# Nanobody substitutions against a Bacillus heavy-metal-associated domain-containing protein

Target, a heavy-metal-associated domain-containing protein from Bacillus (possibly one domain of it): MDESKLQTGVIKVGGMVTQHDADKVLRALHEVWGVRGAHISLNDSEAIFSYDEKAASYHDFQQAIADIGFKIDQKEGSRDIKS

Starting nanobody, numbered sequentially along the chain: EVQLLESGGGLVQAGDSLRLSCAASGRTFSTKGMGWFRQAPGKEREFVAAIRLSRGIKYYADSVKGRFTISRDNAKNTVYLQMNSLKPEDTAIYYCAATENLGNNSPFDADGYDYWGQGTQVTVSS

Predicted structure:
């Protein structure tokens, strides 16, 4: 039985315009306990991340981004992988 | 270096409450997460609860959810574990732990914590 299970999340991030903004958001994602990887798409205004679903949830990443002052959608949990 | 000091353990009856405290001292500015683990005789150390200090995000083991509450005092580098509705199976040495790194890490994994306290005994009689 495979117990290593990663979820992928994507959050639309409002107000993230510059690379400096993206760097701040990326740092915030890496402060979520359980994150396994993250990157930013400035063109799409998106934060993309992988996480251990036993340690973290989609909401944790929403909260982390909101706490540093960027706007996010606050309704949905984990969503389908966009690749 | 960070030093952790637990207090508040003791002998209680089933159904009682206890509050554990863990005071951190030393270079505490680097500490980003704190947690509680417990170890009963003959068993492996197990995760109980953890808190991310900057946001107050809380984590609980399923066996304690709804009964235990982790919290912190922002004016001090202290976290608390309020343990309500205690059961004999909660009997263990309770350890406070702290980590400087949250990324590529987990609140549930004892190996992810950099500093540990000496432990405080909690004994719950039936």

None of these binders has been made or assayed; all structures and binding outcomes are computed predictions.

## R52K + N105Y

Would you classify R52K + N105Y as affinity-enhancing, affinity-reducing or neutral? Affinity-enhancing, by prediction. The starting nanobody cannot be placed reliably on the target, but this candidate can. Its K52, in CDR2, hydrogen-bonds to the backbone of target E31 and lies against target W33, as suits a charged tip on a nonpolar stem. Its Y105, in CDR3, forms a main-chain hydrogen bond with target G34. Neither substitution can be credited alone, and both are carried forward.

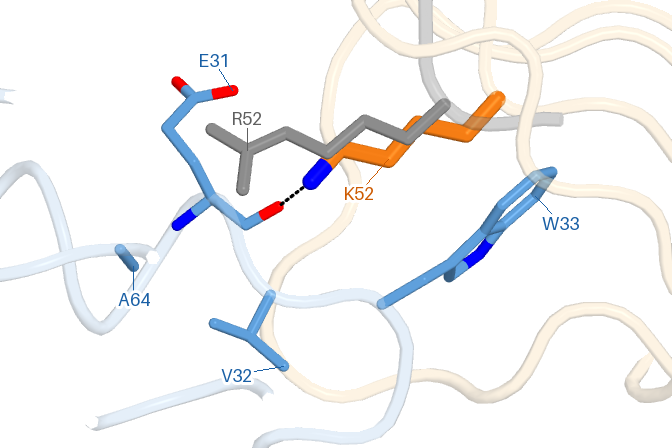
R52K near target E31, V32 and W33, with the old side chain in gray, the new one in orange and target residues in blue. Dashes in these pictures mark polar contacts in a single prediction; the discussion ignores those that don't recur across predictions.

## F108W

Does F108W leave the nanobody binding better or worse than the best design so far? Better, the prediction says. Both rings at this CDR3 position rest against target K54 and A55, but the larger indole probably covers that loop more fully. Binder Y59 also takes over a contact with target A55 from binder P107. W108 is kept.

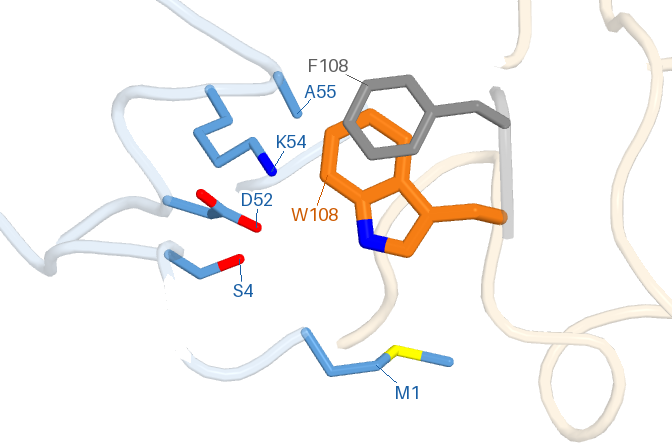
F108W near target D52, K54 and A55.

## Y105N + W108F

Say we engineer Y105N + W108F into the binder: gain, loss or no real change? A large predicted loss. Binder F108 still meets target K54 and A55, and binder N105 bonds to the backbone of target G34 and V35. Target R36, however, loses its hydrogen bonds to binder positions 105 and 106 and its salt bridge to binder D109. The two aromatics may together hold CDR3 in a shape that reaches this arginine, and both stay.

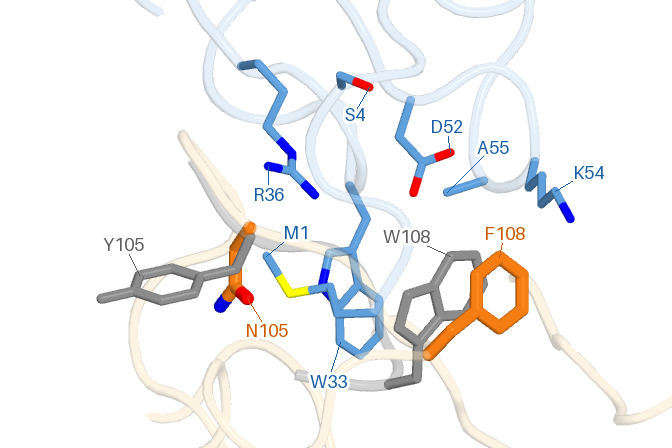
Y105N + W108F near target W33, R36, K54 and A55.

## L102F + G103Y + P107I + W108E

Does L102F + G103Y + P107I + W108E leave affinity intact? No, predicted affinity drops sharply, and no reliable binding mode remains. Before these CDR3 changes, binder L102 touches target E31 and W33, binder G103 bonds to the backbone of target H30, and binder P107 and W108 cover target W33, K54 and A55. Added bulk, a lost proline or a charge in place of a ring could each be responsible. The set is discarded.

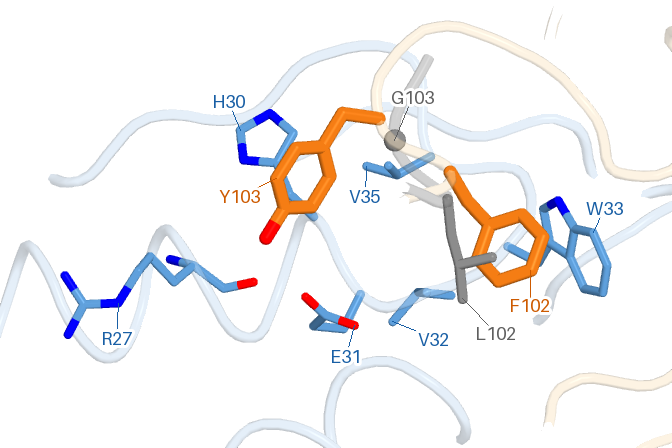
L102F and G103Y near target H30, E31 and W33, with the candidate overlaid on the earlier design's pose.

## S106G

Is S106G affinity-enhancing, affinity-reducing or neutral? Strongly affinity-reducing in the model, which can no longer settle on a complex. Binder S106 hydrogen-bonds to R36 and D52 on the target's strands, and a hydroxyl suits this charged pair because it can both accept and donate. Glycine removes that group and probably loosens CDR3 as well. Serine stays.

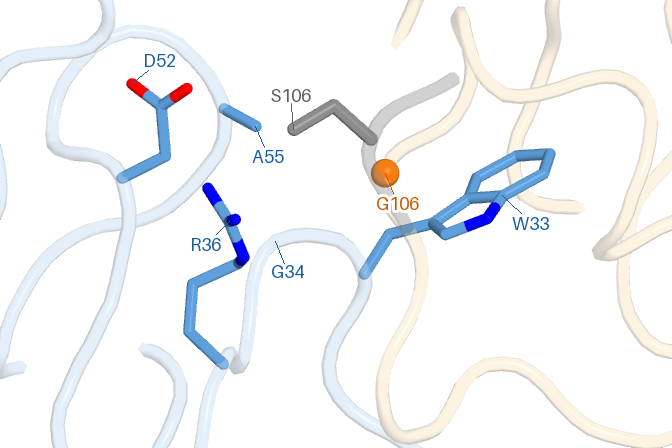
S106G near target R36 and D52.

## G103A

Is binding better or worse with G103A than in the best design so far? It is predicted to be better. The binder's glycine makes a main-chain hydrogen bond with H30 on a target helix, whereas alanine nestles against that residue. The methyl group may fill a small gap and stiffen CDR3, outweighing the lost bond and a lost contact between binder R55 and target Q63. A103 is carried forward.

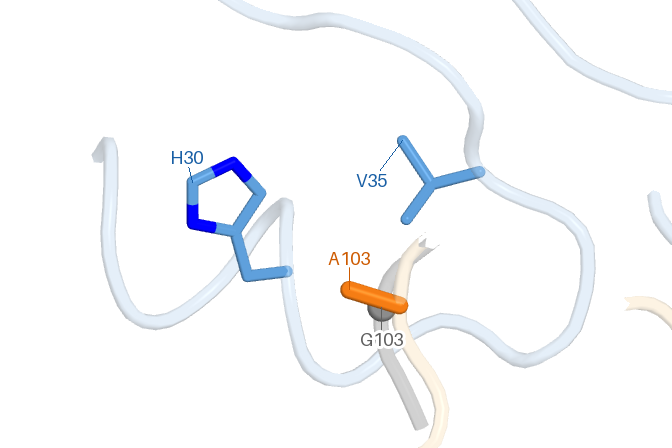
G103A near target H30 and V35.

## Y105R + Y113G

Suppose we introduce Y105R + Y113G: gain, loss or no real change? A large computed loss, with no dependable placement on the target. Binder Y105 bonds through its backbone to target G34 and R36, while binder Y113, also in CDR3, leans on target W33. The new arginine may repel target R36, and glycine strips a ring from beside the tryptophan, but the effects cannot be separated. Both tyrosines stay.

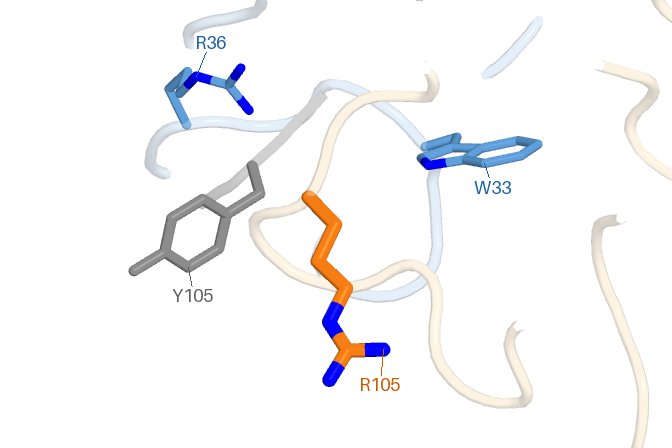
Y105R near target W33 and R36.

## E100I

Does affinity survive E100I? Yes, predicted affinity is about the same. Although this position is in CDR3, neither glutamate nor isoleucine keeps up a contact with the target, which probably explains why trading a charge for a hydrophobic group matters so little. The best design so far is unchanged.

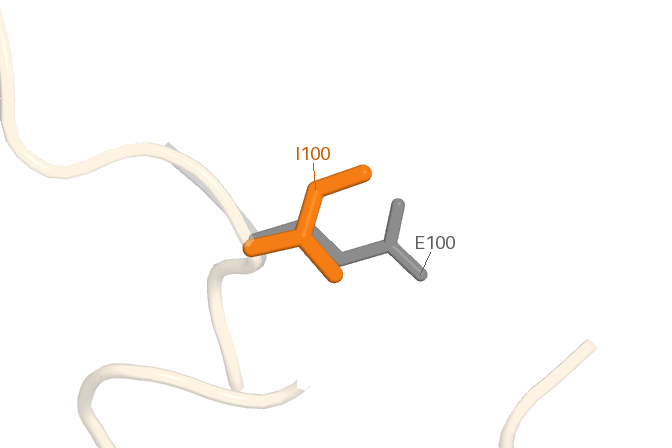
E100I, with no target residue close enough to draw.

## Y59L

How would you classify Y59L: affinity-enhancing, affinity-reducing or neutral? Strongly affinity-reducing, by prediction, and the binding mode becomes uncertain. Binder Y59, in CDR2, lies against target W33 and A55. Leucine is hydrophobic but shorter and not flat, so this spot seems to need an aromatic ring's reach and shape. Tyrosine is retained.

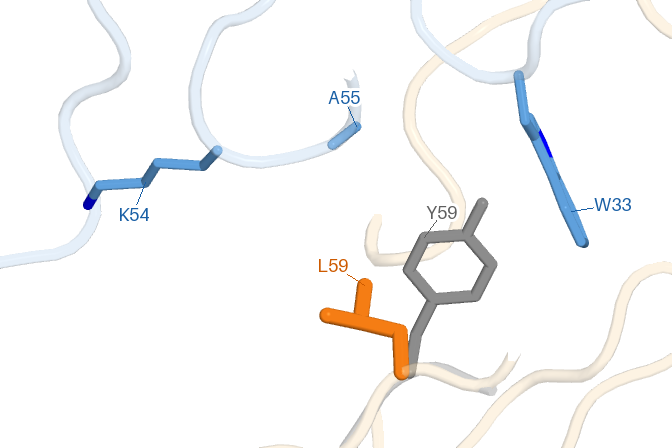
Y59L near target W33, K54 and A55, with the candidate overlaid on the earlier design's pose.

## T99V + N104F + Y105T + S106T

Does T99V + N104F + Y105T + S106T bind better or worse than the best design so far? Far worse in the prediction, despite new contacts from CDR3. Binder V99 sits more firmly on target W33, binder F104 keeps the main-chain bond to target V35 while touching target R36, and binder T105 hydrogen-bonds to target W33.

Position 105, though, loses its bond to target R36, and binder T106 touches target D52 without serine's hydrogen bonds. The salt bridge from binder D109 to target R36 also disappears. The added packing apparently cannot replace this polar network, and none of the substitutions is kept.

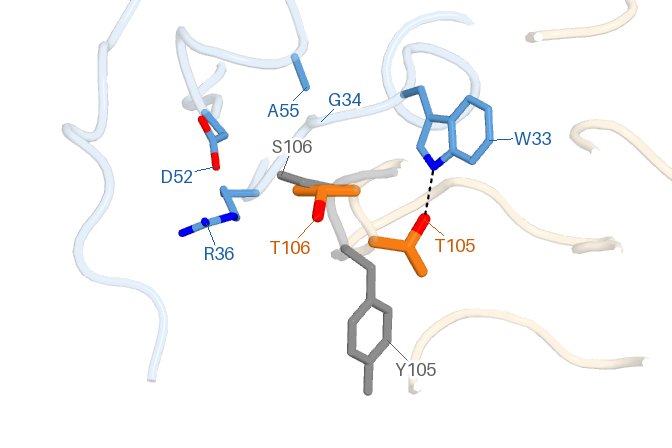
Y105T and S106T near target W33, G34, R36 and D52.

## G33T

Say we build in G33T: gain, loss or no real change? A large predicted loss, leaving no well-defined complex. Binder G33, in CDR1, only grazes target W33. Its value may lie in having no side chain, since a branched threonine could crowd the tryptophan or distort the binder's backbone. Glycine stays.

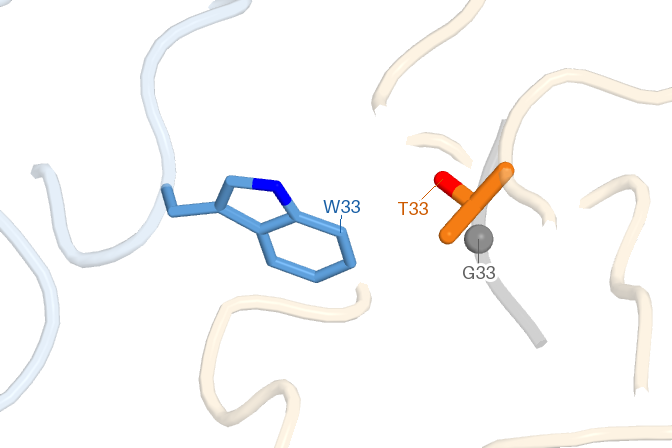
Binder substitution G33T near target W33.

## G33D + R55L + A103G + S106Y

Does G33D + R55L + A103G + S106Y preserve affinity? No, computed affinity falls steeply, and the candidate cannot be positioned with confidence. Aspartate puts a charge beside target W33, and leucine cannot make the salt bridge from binder R55, in CDR2, to target D67. Glycine gives up the methyl against target H30, while tyrosine brings bulk to the serine's place by target R36 and D52. Single substitutions have already shown binder positions 33, 103 and 106 to be sensitive, so this says little about R55L itself. The set is dropped.

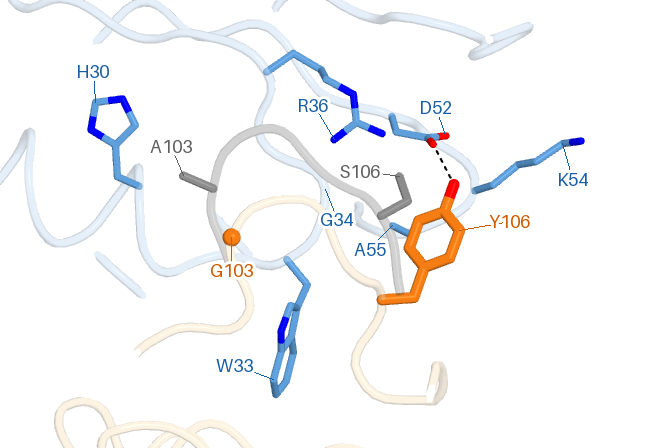
A103G and S106Y near target H30, R36 and D52.

## K32P + M34N + Y105N + Y113G

Would you call K32P + M34N + Y105N + Y113G affinity-enhancing, affinity-reducing or neutral? Strongly affinity-reducing as modelled, with no trustworthy binding geometry. In CDR1, proline cannot form the salt bridge from binder K32 to target E31, and asparagine replaces a methionine that only brushes target W33. In CDR3, the tyrosines that meet target G34, R36 and W33 are both removed. No single cause can be picked out, and all four are rejected.

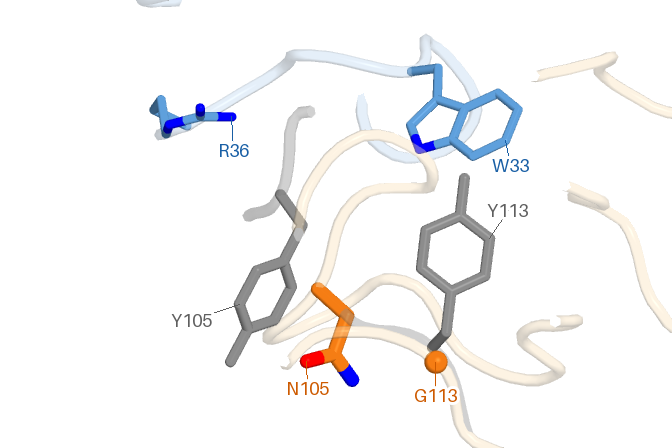
Y105N and Y113G near target W33 and R36, with the candidate overlaid on the earlier design's pose.

## T31I + K58T + E100I + N101Q

With T31I + K58T + E100I + N101Q, does the nanobody hold the target more tightly or more weakly than the best design so far? More tightly, according to the prediction. These positions span all three CDRs, yet none holds a lasting contact with the target before or after, so contacts do not explain the gain. E100I alone is about neutral, which points to the other substitutions or the combination, perhaps acting on loop shape. All four are carried forward.

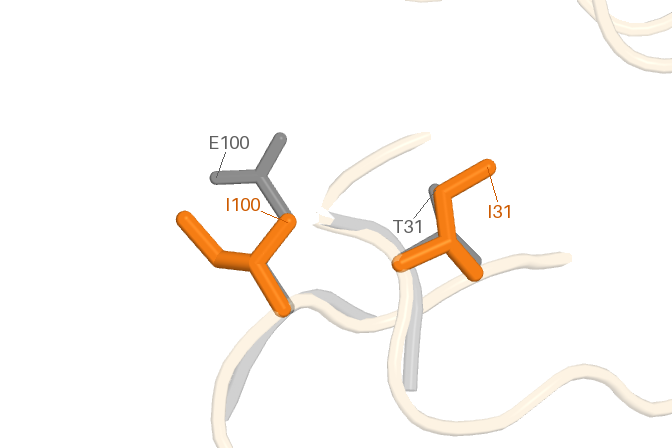
T31I and E100I, with no target residue close enough to draw.

## P107W

Suppose we make P107W: gain, loss or no real change? A large loss is predicted, and the nanobody no longer has a clear placement. Binder P107 sets its compact ring against target W33 and restrains the CDR3 backbone. Tryptophan may be too large for that space, and it also removes the restraint. Proline stays.

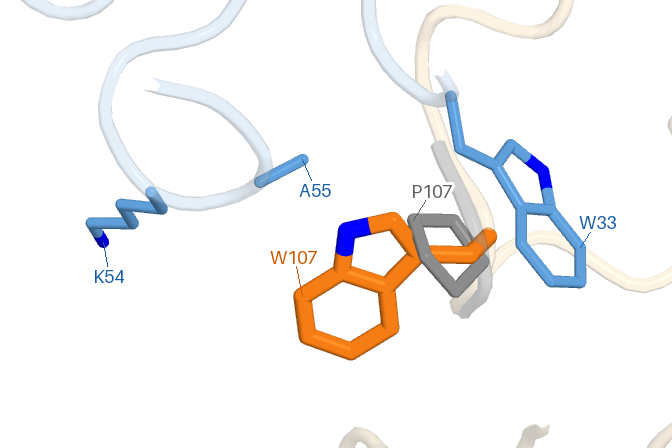
P107W near target W33, K54 and A55, with the candidate overlaid on the earlier design's pose.

## R55A + Y59D

Does R55A + Y59D leave affinity intact? No, predicted affinity drops a long way. Alanine at binder position 55 loses the salt bridge to D67 on a target helix. Aspartate at binder position 59 gives up the contact with target W33 and only skims target K54, while binder Y105 loses its bond to target R36. The result fits the need for a ring suggested by Y59L, although the broken salt bridge may contribute. Neither substitution is kept.

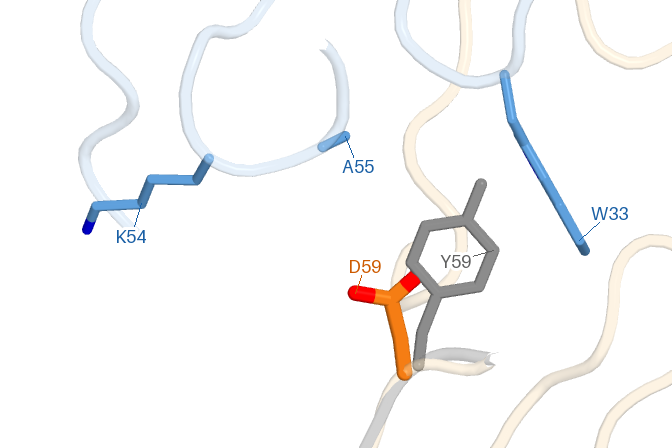
Y59D near target W33, K54 and A55.

## G33Y + A50I + Y105T + Y113W

Is G33Y + A50I + Y105T + Y113W affinity-enhancing, affinity-reducing or neutral? Strongly affinity-reducing by prediction, with no reliable complex. Binder G33, A50 (in CDR2) and Y113 all border target W33, so enlarging them together probably overfills the space around it. Threonine also replaces binder Y105, whose backbone bonds to target G34 and R36. The effects cannot be disentangled, and the set is discarded.

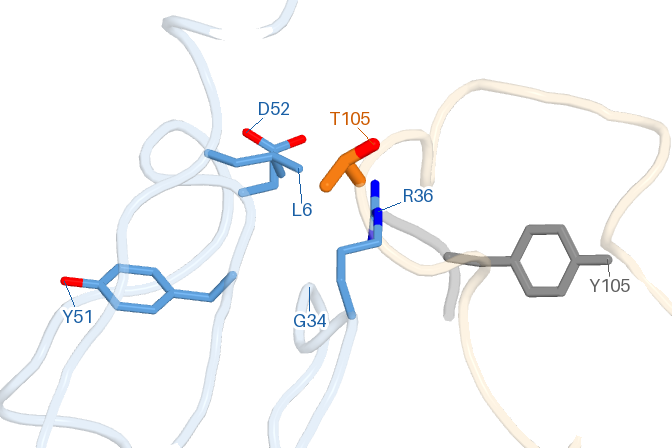
Y105T near target G34, R36 and D52, with the candidate overlaid on the earlier design's pose.

## What this target wants from a binder

The best design overall carries T31I + R52K + K58T + E100I + N101Q + G103A + N105Y + F108W. It has a confidently modelled interface and is predicted to bind far better than the start.

Final sequence: EVQLLESGGGLVQAGDSLRLSCAASGRTFSIKGMGWFRQAPGKEREFVAAIKLSRGITYYADSVKGRFTISRDNAKNTVYLQMNSLKPEDTAIYYCAATIQLANYSPWDADGYDYWGQGTQVTVSS

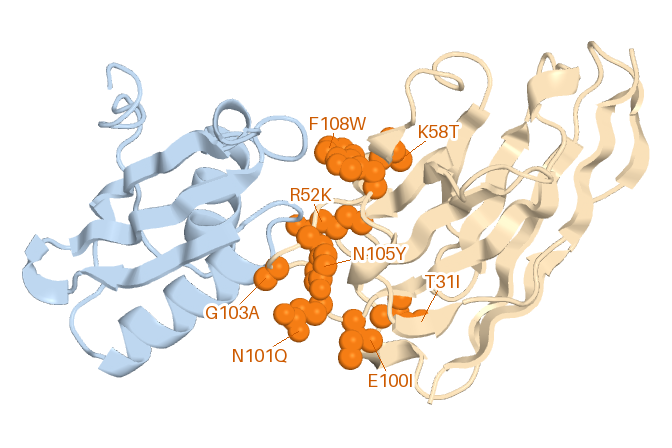
The final complex, with the target in pale blue, the binder in pale orange and side chains that differ from the start as orange spheres.

The predictions favor a close fit around target W33, supplied by binder A50, K52, Y59, L102, P107 and Y113. Single substitutions support an aromatic ring at binder position 59, compact proline at 107 and glycine at neighboring 33. Nearby, they favor alanine at binder position 103 against target H30 and tryptophan at 108 over target K54 and A55.

They also favor a polar network along CDR3. Binder N104 and Y105 bond to the backbone of target V35 and G34, Y105 also reaches target R36, the small hydroxyl of binder S106 bridges target R36 and D52, and acidic binder D109 pairs with target R36. Tyrosine looks preferable at 105, though it is never changed alone. Basic binder residues K32 and R55 meet target E31 and D67, but their separate contributions are untested.

The predictions argue against crowding target W33, removing the rings around it, or trading the hydrogen bonds and salt bridge at target R36 for extra hydrophobic contact.